Biochemist: A tryptophan sits in a loop of this target, an FHA domain-containing protein from Geodermatophilaceae, and our nanobody is modelled against it.

The target sequence is MDQLTGVLVRGRRPPLGLVVLDTGSTFVLDDDYLLGRDPENDPEVREGRLRPLRLDDNSGTMSRAHLEIRLQGWDVAVVDRGSANGTYVAAPGQQGWSAVVPQQPFVLGAGTQVGIGRRTFTFESPHGRL

The starting nanobody is QVQLVESGGGSVQPGESLRLSCQASGRISKILATAWYRQAPGKQRELVARIIASGVTTYGDSAWGRFTISRDNTRNTVYLQMTSLNVEDTAVYYCNGVVILQGSTGPPEFYWGRGTQVTVSS

Structure prediction before any mutation:
């Protein structure tokens, strides 16, 4: 892209990070997502307010509409939707796992692991440091 | 391993009260959450109440205003106090525990009790 045209076409803000699943797969956080075993039928997804991200769950420990990932300014937050088994987080370093409060936003730090049922993901943020 | 044992179920008349207990035992480093679920015949299992390690409680729609979850840390026991029971509360009530096992640095483990029957009939 040239200088004049490229400035208008290039986004001004990169994605806020990515989700690294326990399987090794990655997803870029460029929108608000609803994670679960079967999130596609959720009203917020049908109405276009959340993008669905379905995770396989052979154990049955993840709810159909389990966890929202929301972009809030420059922060990435998770919101447990009142899931059957809850949502748990572990920050990198010395902290152990803790339960999030259902339906209350929890801001993720880079490297935080998030547990939903027996599935986990890690939030990675390439925007902080290079 | 971890074992959850429910008790306190039984048969009552509408309007009466019951208190369910869930006692956890085993190689537990930390209990992150304890919850009560119920399943009536032909229905899906639903959350009744949950208490997380910080003490925050959450209630399902069916329990709102009538049931109270509480924890006795000295007895490692979680209670569900049920009041104003009606026939629609008839179900098997299950305890669910989310724990970190002793010696574990991995994600939490999930355990279910066998359930205790609550029957409300006139």

Numbering runs sequentially along each chain, with no antibody scheme. What surrounds that tryptophan?

Structural biologist: It is the target's W97. The site also includes Y88 on a strand and loop stretches around S83 to N85, A99 to V101, and G117 and R118. Every structure and binding effect here comes from computation, not measurement. Each variant is compared with the baseline, the best design up to that point.

Biochemist: In CDR3, the binder's F110 lies against the target's N85, Y88, G117 and R118. Does F110G make the binder less effective in the prediction?

Structural biologist: Yes, far less effective. The model no longer places the binder with confidence. Glycine removes the whole ring and loosens the backbone, so the swap probably costs both a broad contact surface and some of the loop's shape.

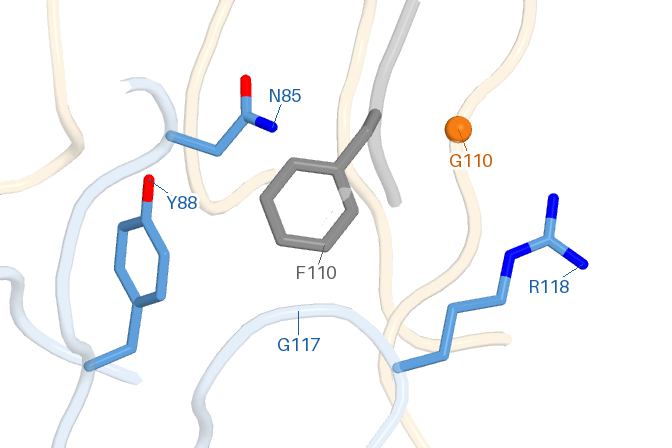
F110G beside the target's N85, Y88, G117 and R118, with the old side chain gray, the new one orange and target residues blue. Throughout, dashed lines are the polar contacts of just the one model drawn; the text counts only contacts that most of the models share.

Biochemist: The binder's I52, in CDR2, touches the target's A99 and V101, while P107, in CDR3, touches the target's W97 and T120. Is I52L/P107Y predicted to harm or help the complex?

Structural biologist: It helps, and becomes the baseline. L52 keeps the same partners. Y107 retains the proline's contacts, adds the target's G115 and hydrogen-bonds to the backbone of its G117. The binder's N96 also gains a hydrogen bond to the target's N85, and F110 reaches the target's T61, though the binder's I100 and G106 lose their hold on W97. Tyrosine's reach is a plausible reason, but this variant cannot separate the swaps.

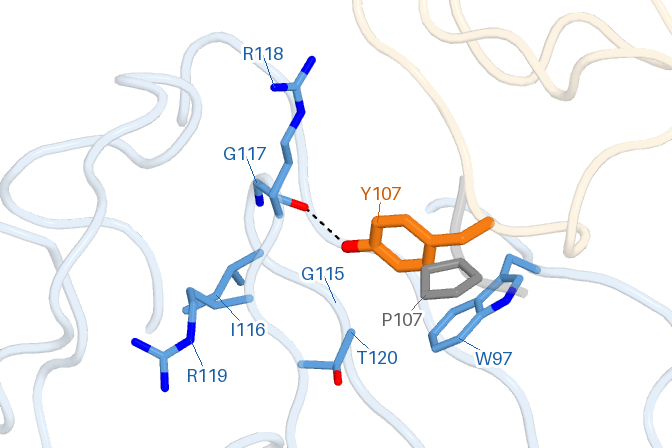
P107Y with the target's W97 and G115 through T120.

Biochemist: So the binder's Y107 meets the target's W97, G115, G117 and T120, and F110 meets its T61, N85, Y88 and G117. Do the predictions say to avoid Y107M/F110T?

Structural biologist: Yes, predicted binding drops sharply, and no reliable pose emerges. Flexible methionine and small threonine probably cannot replace two flat aromatic surfaces, although I can't divide the blame between them.

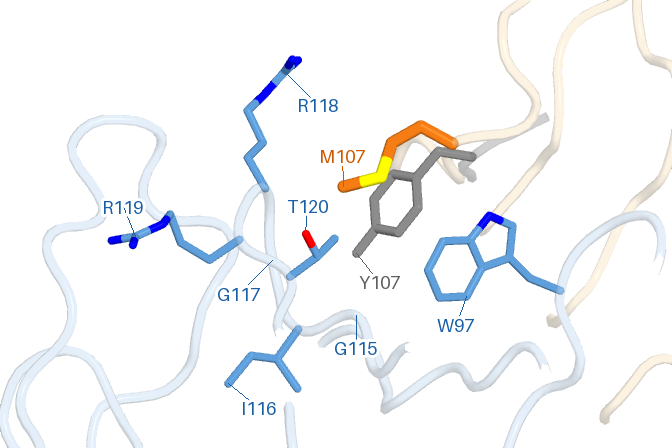
Y107M with the target's W97 and G115 through T120.

Biochemist: Y107P restores the proline and keeps L52, replacing the tyrosine that spans the target's W97, G115, G117 and T120. Is predicted binding preserved?

Structural biologist: No, it's reduced. P107 touches only the target's W97 and T120. The binder's I100 packs against W97 again and G106 recovers its backbone hydrogen bond there, but that apparently doesn't compensate. This isolates a benefit from tyrosine, likely through its wider contact and its bond to the target's G117.

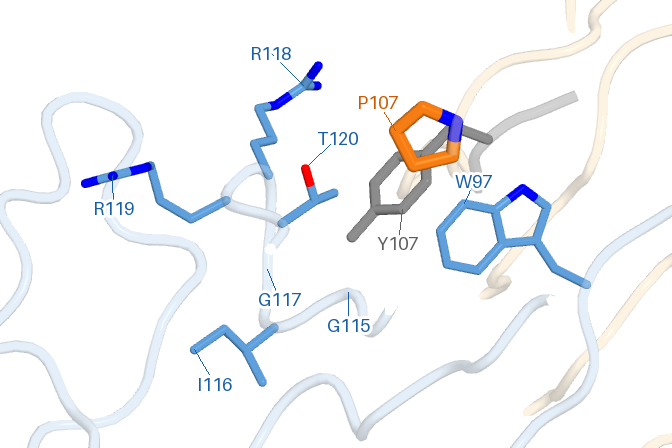
Y107P with the target's W97 and G115 through T120.

Biochemist: In CDR1, the binder's A33 just grazes the target's Y88. Does A33S weaken the modelled binding?

Structural biologist: No, it strengthens it greatly, and we carry it forward. Serine still only grazes Y88, while the binder's V98 picks up the target's N85. Those contacts don't explain so large a gain. The hydroxyl might help settle the neighboring loops, but that is conjecture.

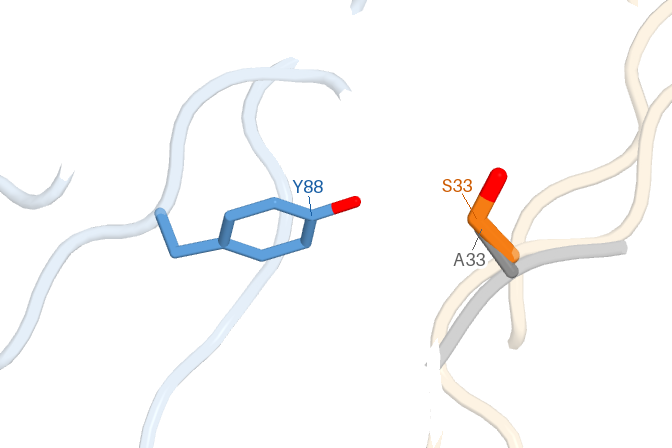
A33S next to the target's Y88.

Biochemist: On that new baseline, the binder's Y107 still packs against the target's W97, G115 and T120 and bonds to its G117. Is Y107S expected to be harmful or helpful?

Structural biologist: Very harmful, with no dependable placement of the binder. Serine keeps a hydroxyl, but on a side chain probably too short to bridge these residues. It also lacks the ring with which either tyrosine or proline can rest against tryptophan.

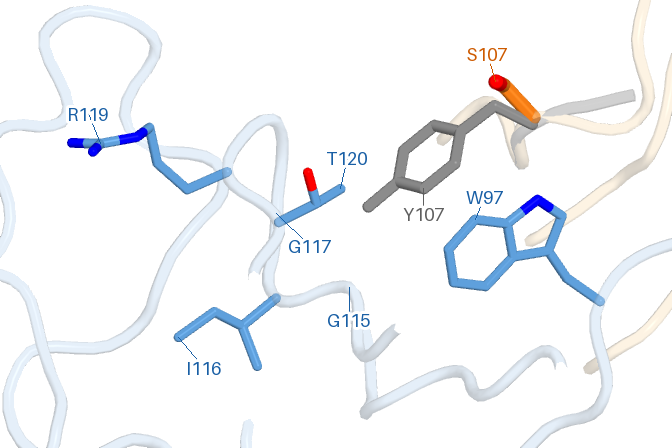
Y107S laid onto the earlier design's pose, with the target's W97, G115, G117 and T120.

Biochemist: Next door, the binder's P108 contacts the target's Y88 and W97. Should P108N be avoided, going by the model?

Structural biologist: Yes, predicted binding falls steeply and the pose becomes uncertain. Proline offers a nonpolar ring to aromatic neighbors and restricts the backbone. Asparagine is polar and more flexible, so it likely gives up both advantages.

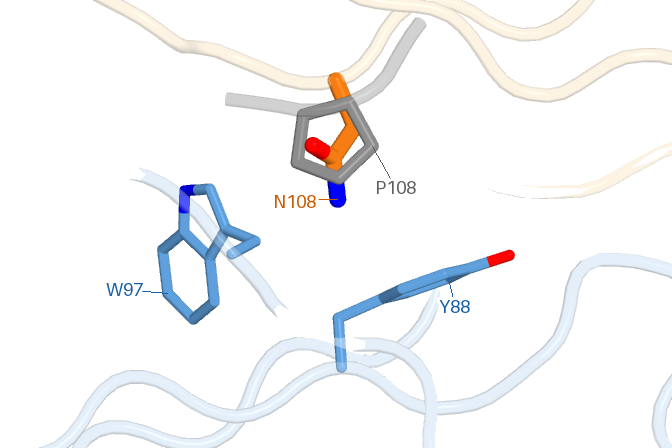
P108N with the target's Y88 and W97.

Biochemist: Back in CDR2, the binder's L52 rests on the target's A99 and V101. Does computed binding hold up with L52F?

Structural biologist: No, it's greatly reduced. Phenylalanine keeps the target's A99 but trades V101 for P102. The binder's V56 also loses V101, and its R50 loses a hydrogen bond to the backbone of the target's S83. The ring seems too bulky for this small hydrophobic patch and may displace the surrounding part of the binder.

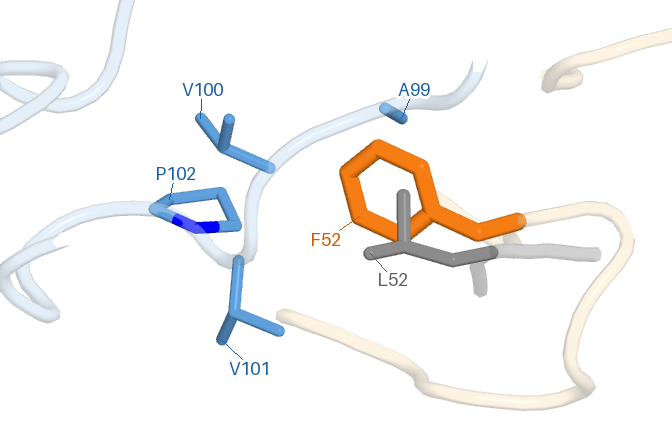
L52F with the target's A99, V100, V101 and P102.

Biochemist: In CDR3, the binder's V98 touches the target's N85 and Y88, and G106 brushes its W97. Does V98P/G106T leave the binder less effective in the model?

Structural biologist: Yes, much less. P98 keeps only the target's Y88, and T106 settles against the target's G96. The binder's F110 gains Y88, but L52 loses the target's A99. Both swaps restrict the backbone and could reshape CDR3, though neither can be singled out.

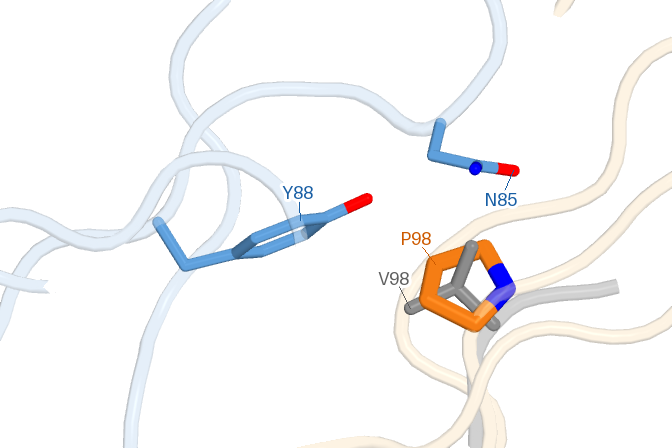
V98P with the target's N85 and Y88.

Biochemist: The binder's L32, in CDR1, leans on the target's Y88. Does L32T hurt or help the predicted complex?

Structural biologist: It hurts badly, and the model finds no convincing pose. Threonine is shorter and more polar, so it probably cannot cover the tyrosine ring as leucine does.

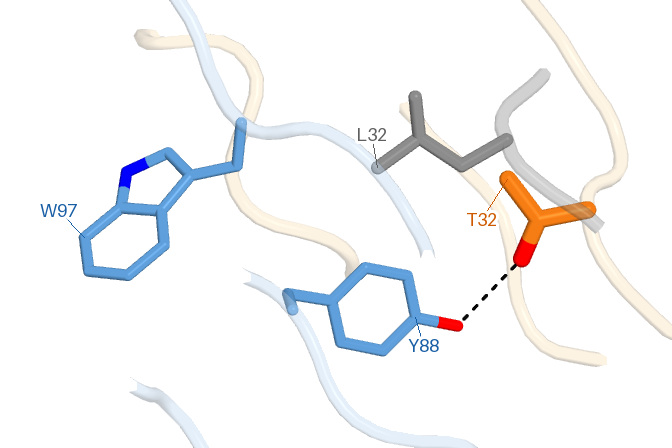
L32T with the target's Y88 and W97.

Biochemist: The binder's G106 makes only glancing contact with the target's W97. Is G106R a swap the predictions warn against?

Structural biologist: Yes, predicted binding drops. Arginine merely skims the target's G96 and W97, so the contacts offer little explanation. It may sacrifice glycine's backbone freedom without finding a partner for its charge.

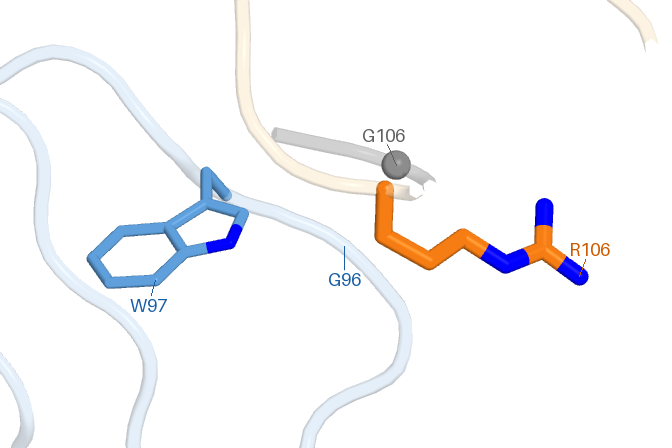
G106R with the target's G96 and W97.

Biochemist: Y107R/F110Y changes the binder's tyrosine at the target's W97, G115, G117 and T120, and its phenylalanine, now at the target's T61, N85 and G117. Is binding expected to survive?

Structural biologist: No, it's heavily reduced, with no trustworthy pose. Arginine brings positive charge near the target's R118 and R119, and the added hydroxyl at 110 might crowd its surroundings. Either could be responsible, so this doesn't settle whether F110Y alone is tolerated.

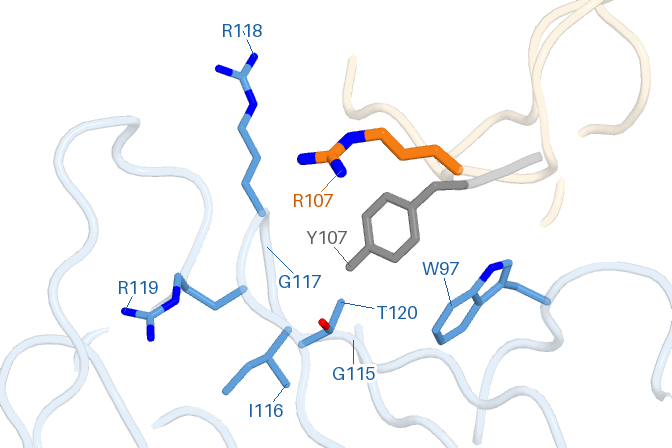
Y107R laid onto the earlier design's pose, with the target's W97 and G115 through T120.

Biochemist: The binder's S33 only brushes the target's Y88. Does S33Y make it a poorer binder by prediction?

Structural biologist: Yes, far poorer, and the docking is no longer confident. Alanine and serine both fit here, so I infer that the space is too tight for tyrosine. Light contact need not mean spare room.

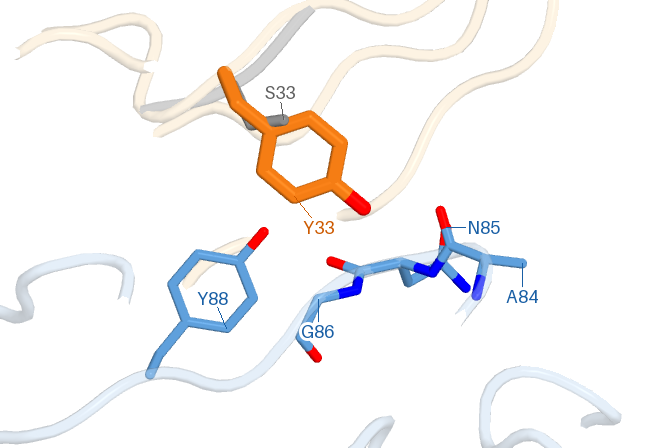
S33Y laid onto the earlier design's pose, with the target's A84, N85, G86 and Y88.

Biochemist: What about Y107N, at the binder tyrosine that covers the target's W97, G115 and T120 and bonds to its G117? Is it modelled as harmful or helpful?

Structural biologist: Strongly harmful, leaving the binder without a well-defined pose. Asparagine can form hydrogen bonds, but like serine it is short, polar and ringless. Hydrogen-bonding ability alone appears insufficient here.

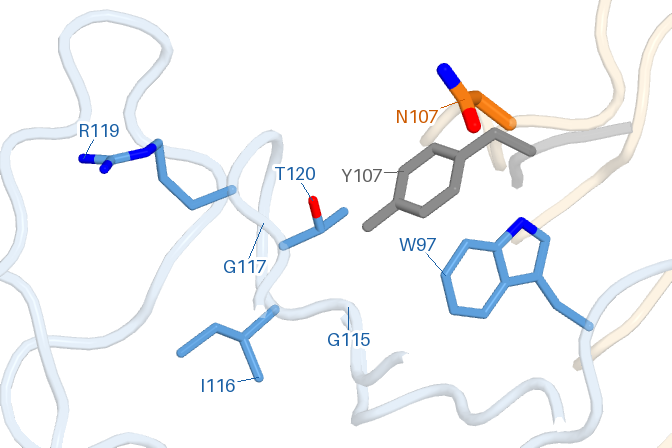
Y107N with the target's W97, G115, G117 and T120.

Biochemist: In CDR2, the binder's R50 hydrogen-bonds to the backbone of the target's S83 and A84. Should we avoid R50D, on the computed evidence?

Structural biologist: Yes, predicted binding plunges. Aspartate makes no consistent contact with the target. Arginine is long and can donate hydrogen bonds to backbone carbonyls, whereas aspartate is short, negative and unable to donate them, which likely explains the loss.

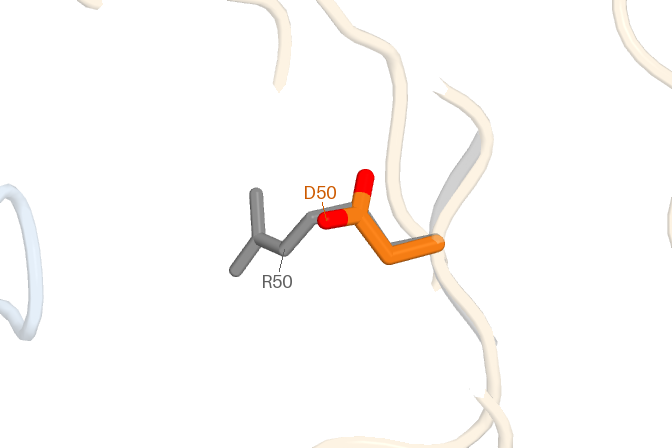
R50D, with the earlier binder laid onto the new pose.

Biochemist: The binder's V98 sits against the target's N85 and Y88. Is predicted binding retained with V98A alone?

Structural biologist: Retained and improved, so this becomes the baseline. Alanine keeps the target's Y88 and lets go of N85. The binder's Y107 adds a hydrogen bond to the backbone of the target's I116, and F110 gains Y88, while P108 loses the target's W97. A smaller side chain may let CDR3 seat its aromatic residues better.

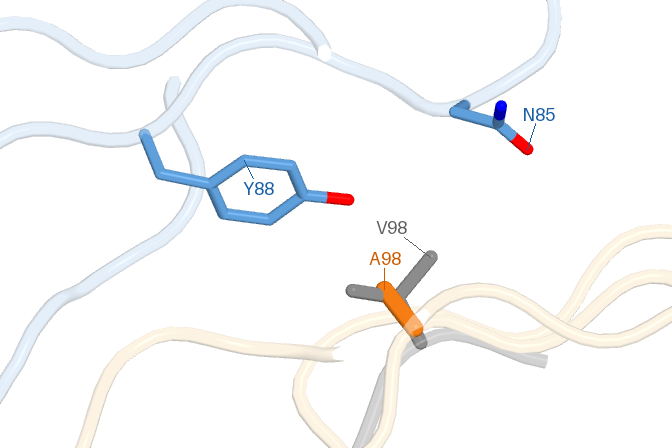
V98A with the target's N85 and Y88.

Biochemist: In CDR2, the binder's V56 touches the target's V101. Does V56M render the binder less effective in the prediction?

Structural biologist: No, it's about equally effective, and the baseline keeps valine. Methionine touches the same V101. Either nonpolar side chain seems adequate, and the extra length brings no evident benefit.

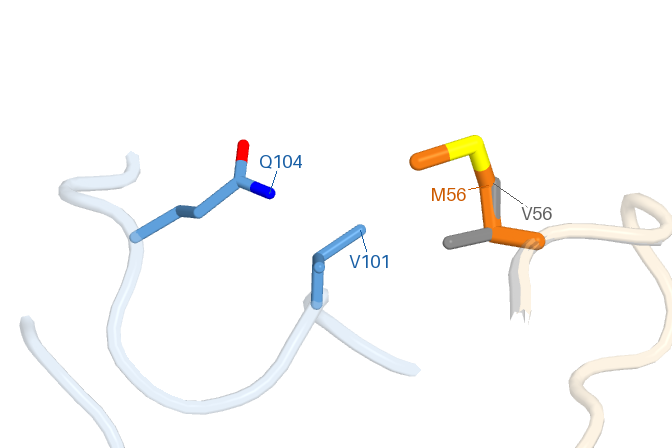
V56M with the target's V101 and Q104.

Biochemist: Which design comes out best overall?

Structural biologist: The one carrying A33S/I52L/V98A/P107Y. It is predicted to bind far better than the starting nanobody, with a confidently modelled interface, though whether it really binds is unknown.

Its sequence is QVQLVESGGGSVQPGESLRLSCQASGRISKILSTAWYRQAPGKQRELVARILASGVTTYGDSAWGRFTISRDNTRNTVYLQMTSLNVEDTAVYYCNGAVILQGSTGYPEFYWGRGTQVTVSS

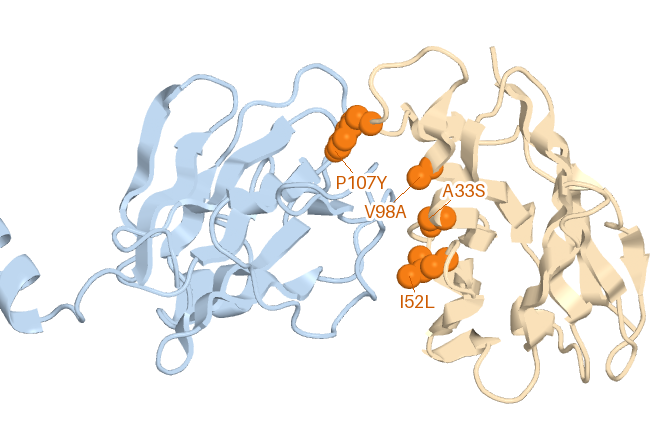
The final complex, with the target pale blue, the binder pale orange and the side chains that differ from the start as orange spheres.

Biochemist: Then what does this target want from a binder?

Structural biologist: The predictions favor rings and nonpolar side chains around the target's Y88 and W97. On the binder, that means leucine at 32, proline at 108, phenylalanine at 110 and tyrosine at 107, which also bonds to the backbone of the target's I116 and G117. They favor small residues at binder positions 33 and 98, serine and alanine respectively, and glycine at 106. For the target's A99 and V101, they favor a medium aliphatic residue at 52, with valine or methionine at 56.

They also favor keeping the binder's R50 to bond with the backbone of the target's S83 and A84. The binder's framework Y37 bonds to that same backbone, its N96 to the target's N85, and its E109 forms a salt bridge with the target's R118, although no variant tests those positions.

The predictions argue against aromatic bulk at binder positions 33 and 52, short polar residues at 32, 107 and 108, aspartate at 50, arginine at 106, and stripping the ring from 110.